Q: Which surface of the target, a bacterial dinitrogenase iron-molybdenum cofactor biosynthesis domain-containing protein, does this 64-residue minibinder cover?

Target sequence: MQIEHTKRPNVAVASFSGIEVDLHIGHARQLLIYGPGENGVVSMLGARSTPEPGGGEARWKALAEVLTDCFALLTSGAGPKPIKVLEDQDIDVFITEGNIKGAVDIVFGGGK

Starting binder: QDFRDFIEFFREFIEFFRDFFEAFAFFAKFRTSKGSRRRMYRRMMRNFLNNILRALEDFLARLQ

Modelled complex:
């Protein structure tokens, strides 16, 4: 049985292209999930559906529940509401438009 | 011998500084909240210091 020491090991990325961070969180119907693989190397683990548009704060709380295994979200844009709701759930929001590989490496502390 | 070890350590030290500076500059282009930025800076500093400490340990081990 799992013990309560589970961490948030992953990063969610708003991307249509699969190459760059290129979606505003309000327009992302799915998020790409990056995290350590079998040998600890950060890679794309899969895609995850986002809550339906509308509902205001309730939408963003639902998103936070979808991302309980993530410590951060990379997106090309986000308003103050989703940022606050996600931060309240220990999910940092980083806004960038760069290459996913580079952005994810920085966020995981790889730094190159 | 010891001179070569010092030069190699100094080179690694400079490379860690350069890598840290480049990562810091790249991250500075991200937009984020003050809290999220502070947490990220703490993570980047911790990783930098850990790299320095590992390089120092390797250097001292070579002197034995």
């Amino acid at each position: 049985m799992q013990i309560e020491h589970t961490k948030r090991p992953n990063v969610a990325v708003a991307s249509f292209s699969g190459i760059e961070v290129d979606l505003h969180i309000g327009h992302a119907r799915q998020l790409l999930i990056y995290g350590p693989g079998e040998n600890g190397v950060v890679s794309m683990l899969g895609a995850r559906s986002t809550p339906e548009p509308g509902g205001g704060e309730a939408r963003w709380k639902a998103l936070a529940e979808v991302l309980t295994d993530c410590f951060a979200l990379l997106t090309s844009g986000a308003g103050p509401k989703p940022i606050k709701v996600l931060e309240d759930q220990d999910i940092d929001v980083f806004i960038t438009e760069g290459n996913i590989k580079g952005a994810v490496d920085i966020v995981f502390g790889g730094g190159k | 011998q010891d001179f070569r070890d010092f030069i190699e350590f100094f080179r690694e030290f400079i490379e860690f500084f350069r890598d840290f500076f480049e990562a810091f500059a790249f991250f500075a282009k991200f937009r984020t909240s003050k809290g999220s930025r502070r947490r990220m800076y703490r993570r980047m500093m911790r990783n930098f210091l850990n790299n320095i400490l590992r390089a120092l340990e390797d250097f001292l081990a070579r002197l034995q």

A: It covers a strand, Asp92 to Ile95, and a neighbouring hydrophobic helix face bearing Ala103, Ile106 and Val107. The binder's Phe26, Phe27, Phe30 and Met40 form the nonpolar contact. Its loop residues Arg31 and Thr32 hydrogen-bond to the strand's backbone, while its Ser33, Ser36 and Arg39 engage the target's acidic Glu87 and Asp92. All structures and outcomes here are computed, not measured.

Q: What do the binder swaps S36K and N47Y do?

A: They are predicted to weaken binding greatly. Ser36 originally hydrogen-bonds to the target's Glu87 and Asp92, and Asn47 to its Gly109 backbone. The mutant cannot be placed reliably, so its contacts are unknown.

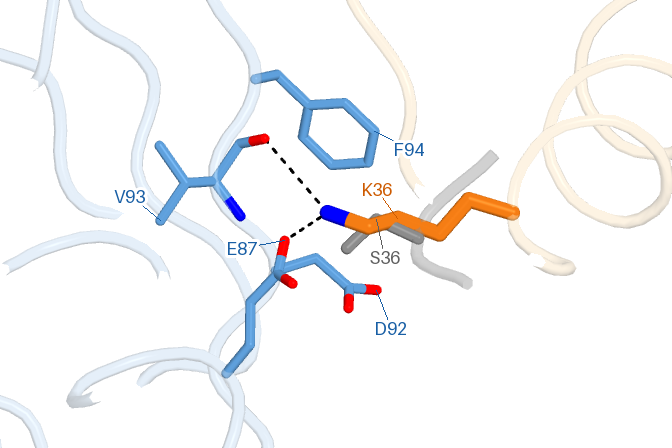
S36K is shown with the old side chain gray, the new one orange, and target residues including Glu87 and Asp92 blue. Here and below, any dashes link polar atoms that lie close in one sampled model; the text goes by what most predictions agree on, which may be fewer bonds.

Q: How about F27Y, S36P and R39A?

A: This mutant ranks far worse, with no dependable binding position. The swaps alter a ring touching the target's Phe94 and Ile106 and remove side-chain bonds to its Glu87 and Asp92. Proline may also distort the binder's second helix.

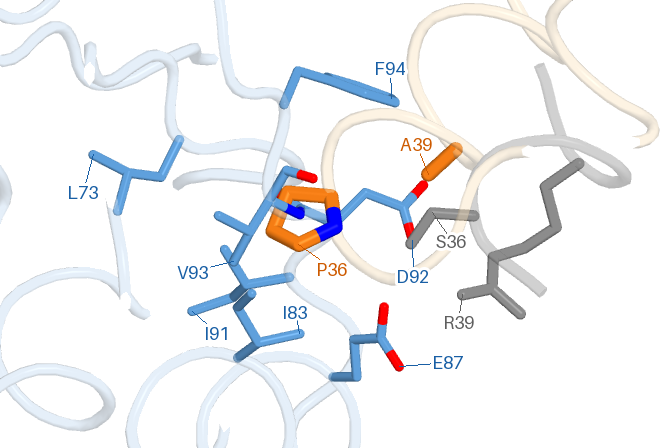
S36P and R39A are overlaid on the earlier pose near target Glu87 and Asp92.

Q: And A23H with R31H?

A: The modelled interface deteriorates. Binder Ala23 only grazes target Ile106, whereas histidine rests against both Ile106 and Gly110. Binder position 31 keeps its backbone hydrogen bond and packing with target Ile95. These contacts do not explain the decline.

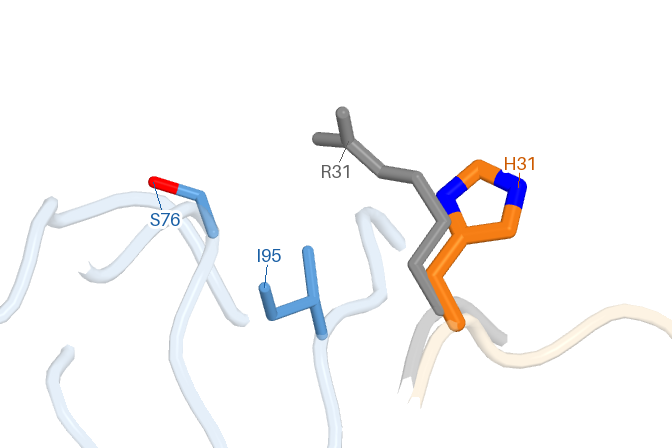
R31H appears beside target Ser76 and Ile95.

Q: What follows from A23S, F27L and R43V?

A: The result is a much poorer predicted binder, of uncertain placement. It gives up the aromatic ring against target Phe94 and Ile106, but also changes light contacts from the binder's Ala23 and Arg43, so no single swap can be blamed.

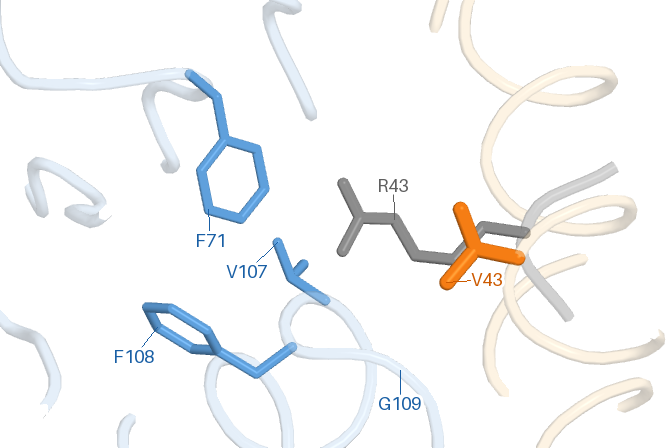
R43V is drawn with target Phe71, Val107 and Gly109.

Q: What about A23Q and S36G?

A: Predicted binding is about unchanged, and the starting sequence remains the working design. Glutamine makes fuller contact with target Ile106, while glycine loses the hydrogen bonds to target Glu87 and Asp92. Either those bonds matter little or the effects offset each other.

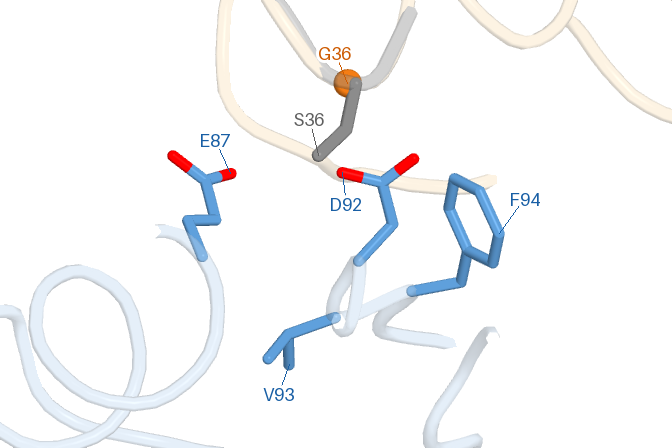
S36G is shown near target Glu87, Asp92 and Phe94.

Q: How do F26Q, S36K and R43K fare?

A: They are predicted to destabilize the complex severely, and no clear arrangement emerges. The binder's Phe26 originally lies against target Gly102 and Ile106. Polar glutamine may suit that patch poorly, though either lysine could contribute.

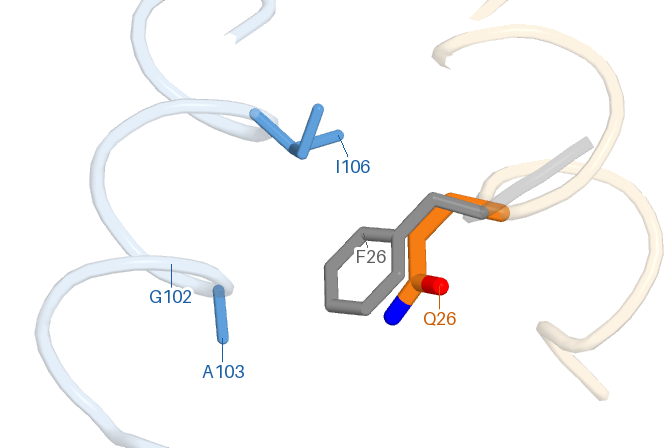
F26Q is superimposed on the earlier pose beside target Gly102, Ala103 and Ile106.

Q: Suppose the swaps are F30Y and S36A?

A: That mutant ranks much worse, and its position is unresolved. Binder Phe30 nestles among target Phe94, Thr96 and Ala103, where an added hydroxyl might be hard to bury. The hydrogen-bonding hydroxyl of binder Ser36 goes too.

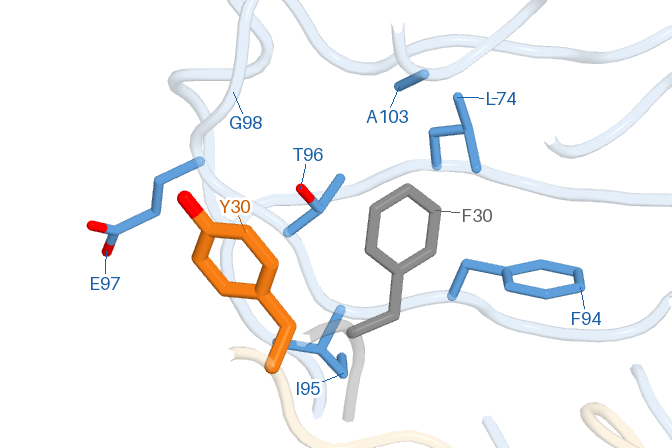
F30Y appears among target Phe94, Thr96 and Ala103.

Q: What happens with F27E, R31H and T32V?

A: Binding is predicted to weaken sharply, leaving no trustworthy geometry. Glutamate puts charge where a ring meets target Phe94 and Ile106, and valine lacks threonine's hydroxyl for bonding to the backbone of target Val93. Both are plausible costs.

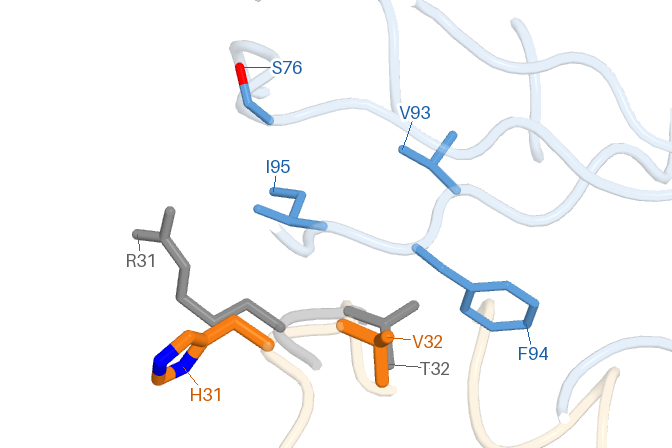
R31H and T32V are drawn alongside target Val93, Phe94 and Ile95.

Q: And D19Q, S36H and R39N?

A: They make a far poorer predicted binder that cannot be positioned with confidence. The binder loses the charges behind its salt bridges from Asp19 to target Lys112 and from Arg39 to target Asp92, which may explain part of the drop.

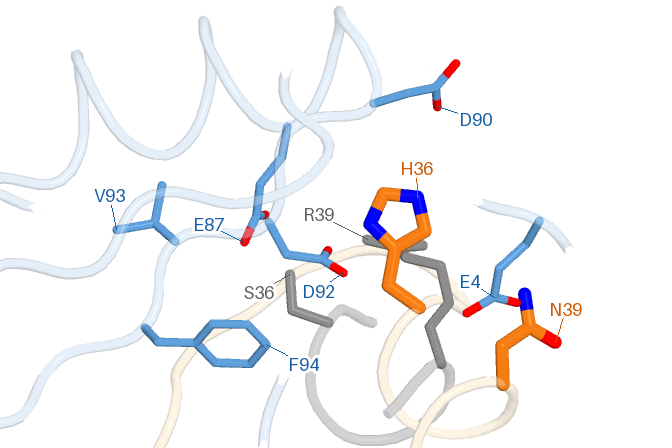
S36H and R39N are shown with target Glu87 and Asp92.

Q: What is the effect of D19S, F30L and T32N?

A: The modelled interface deteriorates badly, and the new contacts are uncertain. The swaps affect the binder's partners for target Lys112, Phe94 and the Val93 backbone all at once, so their effects cannot be separated.

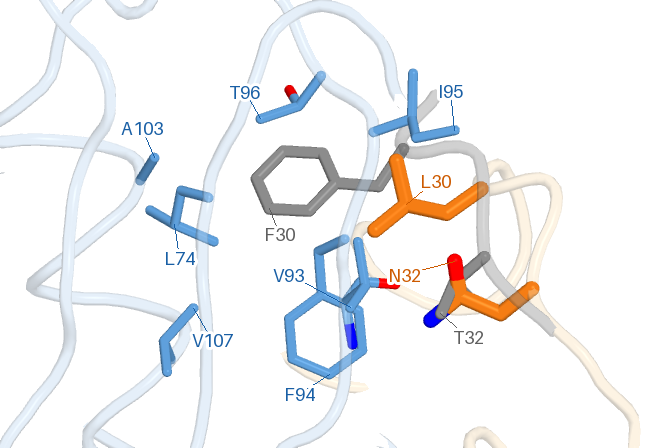
F30L and T32N appear near target Val93, Phe94 and Ala103.

Q: How about F27A with S36G?

A: This pair is predicted to strengthen binding, and the mutant becomes the working design. Alanine leaves target Phe94 and only brushes Ile106, while glycine again forfeits serine's hydrogen bonds. However, binder Phe30 now reaches target Ile106 and Val107, and binder Arg43 hydrogen-bonds to the Val107 backbone, although binder Met40 loses touch with that valine. Less bulk may let the binder settle differently, but neither swap is tested alone.

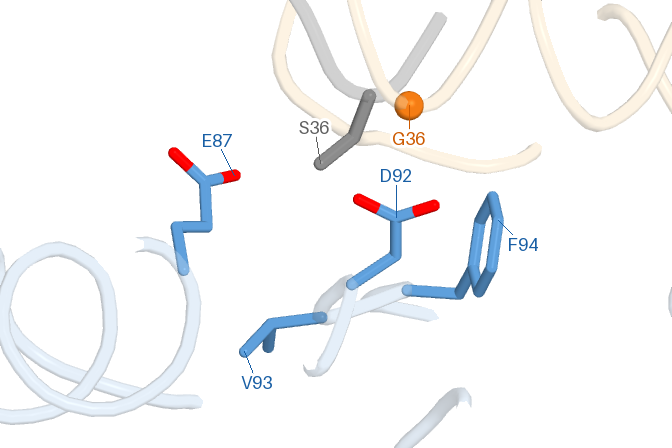
S36G is drawn beside target Glu87, Asp92 and Phe94.

Q: From there, what do R31I, R39Q and N47H do?

A: The mutant ranks far below the working design, with no reliable placement. Glutamine cannot keep the salt bridge to target Asp92, a possible cause. The other swaps alter a residue lying against target Ile95 and one skimming the target's glycine loop.

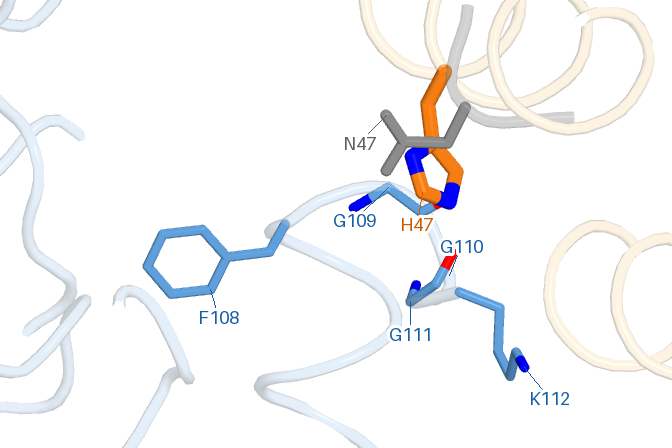
N47H is overlaid on the earlier pose near target Gly109, Gly110 and Gly111.

Q: And F30Y with R43A?

A: A large destabilization is predicted, and the bound arrangement is unclear. Alanine removes the arginine that touches target Phe71 and bonds to its Val107 backbone. Tyrosine again brings a hydroxyl to a largely nonpolar site, so either could be costly.

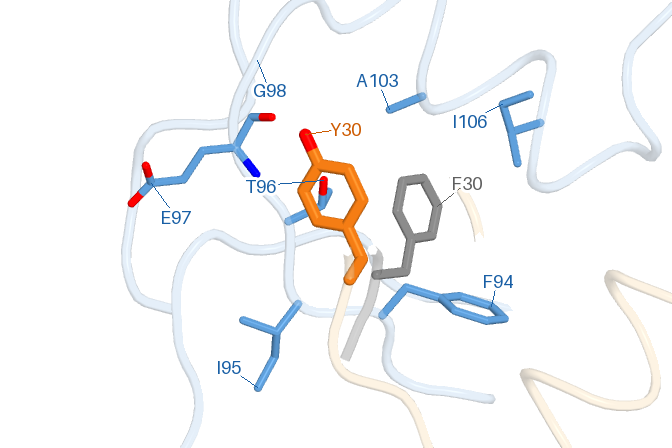
F30Y is laid onto the earlier pose among target Phe94, Thr96, Ala103 and Ile106.

Q: What comes of A27P and R43M?

A: Predicted binding weakens greatly, without a credible bound structure. Proline may disrupt the binder's first helix near target Ile106, and methionine's side chain cannot donate arginine's hydrogen bond to target Val107.

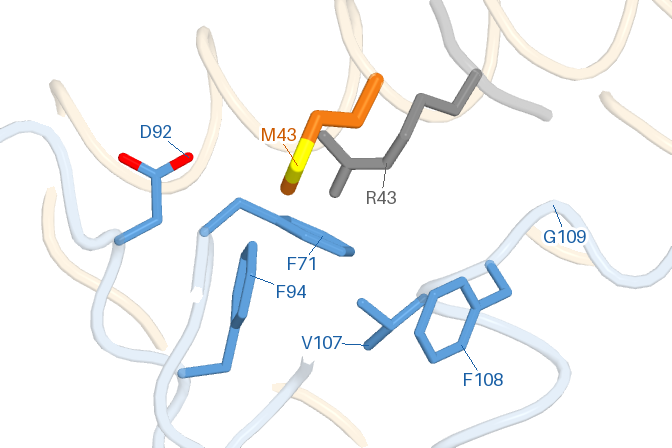
R43M appears with target Phe71 and Val107.

Q: How do F26V, R31E and M40L fare?

A: The modelled interface improves, and all three enter the working design. Where methionine touches target Phe94, leucine also reaches Ile106 and Val107. Valine keeps target Ile106 but gives up Gly102 and Ala103, and glutamate preserves the backbone bond and packing with target Ile95. Branched leucine may fill the hydrophobic patch better, though its share is not isolated.

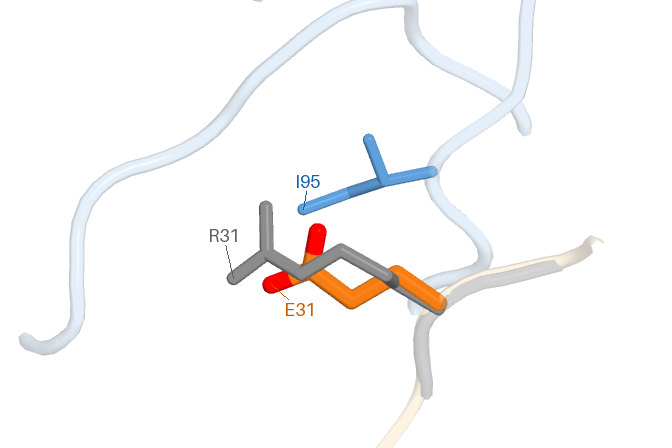
R31E is shown next to target Ile95.

Q: What about A23L, E31R and L40F?

A: This is a much poorer predicted binder. Leucine adds contact with target Ile106 and Gly110, arginine holds target Ile95 as before, and phenylalanine still meets target Phe94, Ile106 and Val107. Crowding is conceivable, but the contacts themselves offer no explanation.

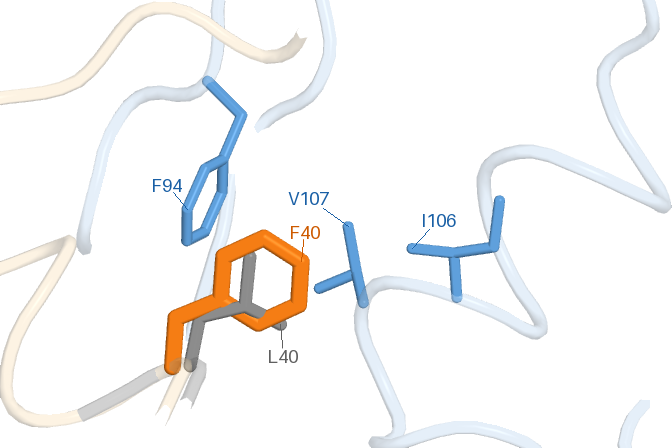
L40F is drawn against target Phe94, Ile106 and Val107.

Q: And A23N with M45R?

A: It ranks about level, so the working design stands. Asparagine leans more fully on target Ile106 and hydrogen-bonds to the backbone of target Gly110, with no evident net benefit. Binder position 45 has no lasting target contact before or after.

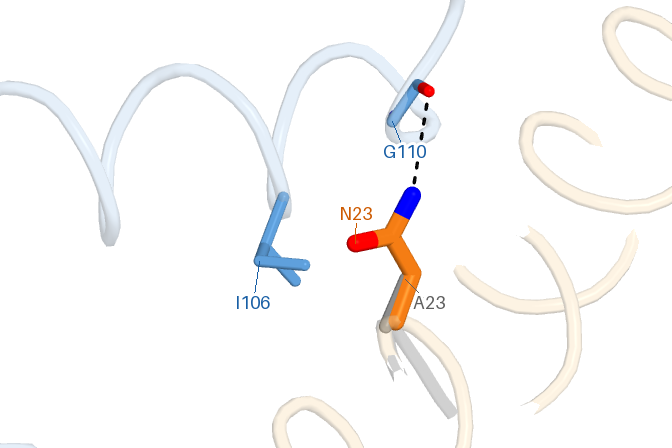
A23N appears beside target Ile106 and Gly110.

Q: Which design ranks best overall?

A: The one carrying F26V, F27A, R31E, S36G and M40L. It ranks far better than the start, and its interface is predicted with confidence.

Its sequence: QDFRDFIEFFREFIEFFRDFFEAFAVAAKFETSKGGRRRLYRRMMRNFLNNILRALEDFLARLQ

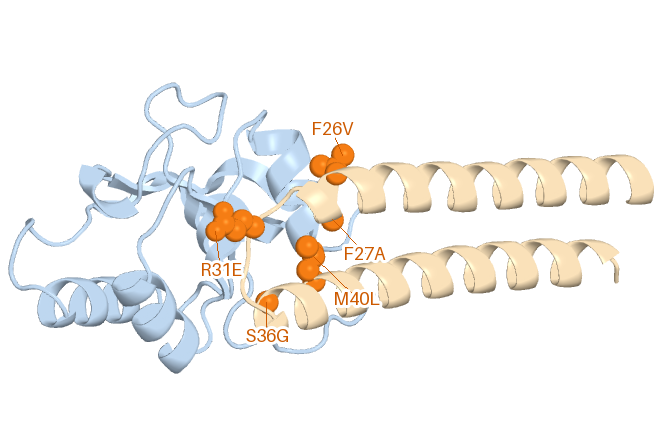
The whole final complex shows the target in pale blue and the binder in pale orange, with side chains that differ from the start as orange spheres.

Q: What does this target want from a binder?

A: The predictions favor a closely fitted hydrophobic centre. Binder Phe30 and Leu40 cover target Phe94, Ile106 and Val107, accompanied by smaller binder residues: valine at 26, alanine at 27 and glycine at 36.

Around that centre they favor polar anchors. Binder position 31 pairs with target Ile95 through the backbone, a bond that survives either side-chain charge. The binder's hydroxyl-bearing Thr32 and Ser33 bond to the target's Val93 backbone and Glu87, respectively. Its Arg39 forms a salt bridge with target Asp92, and its Arg43 and Asn47 bond to the target backbone at Val107 and Gly110.

They disfavor mutants that replace binder Phe30, Thr32, Arg39 or Arg43, put proline in the helices, or add bulk at 36, although all that evidence comes from combined swaps. Extra contact alone is a poor guide: larger residues at binder position 23 touch more of the target, yet no mutant carrying one ranks better.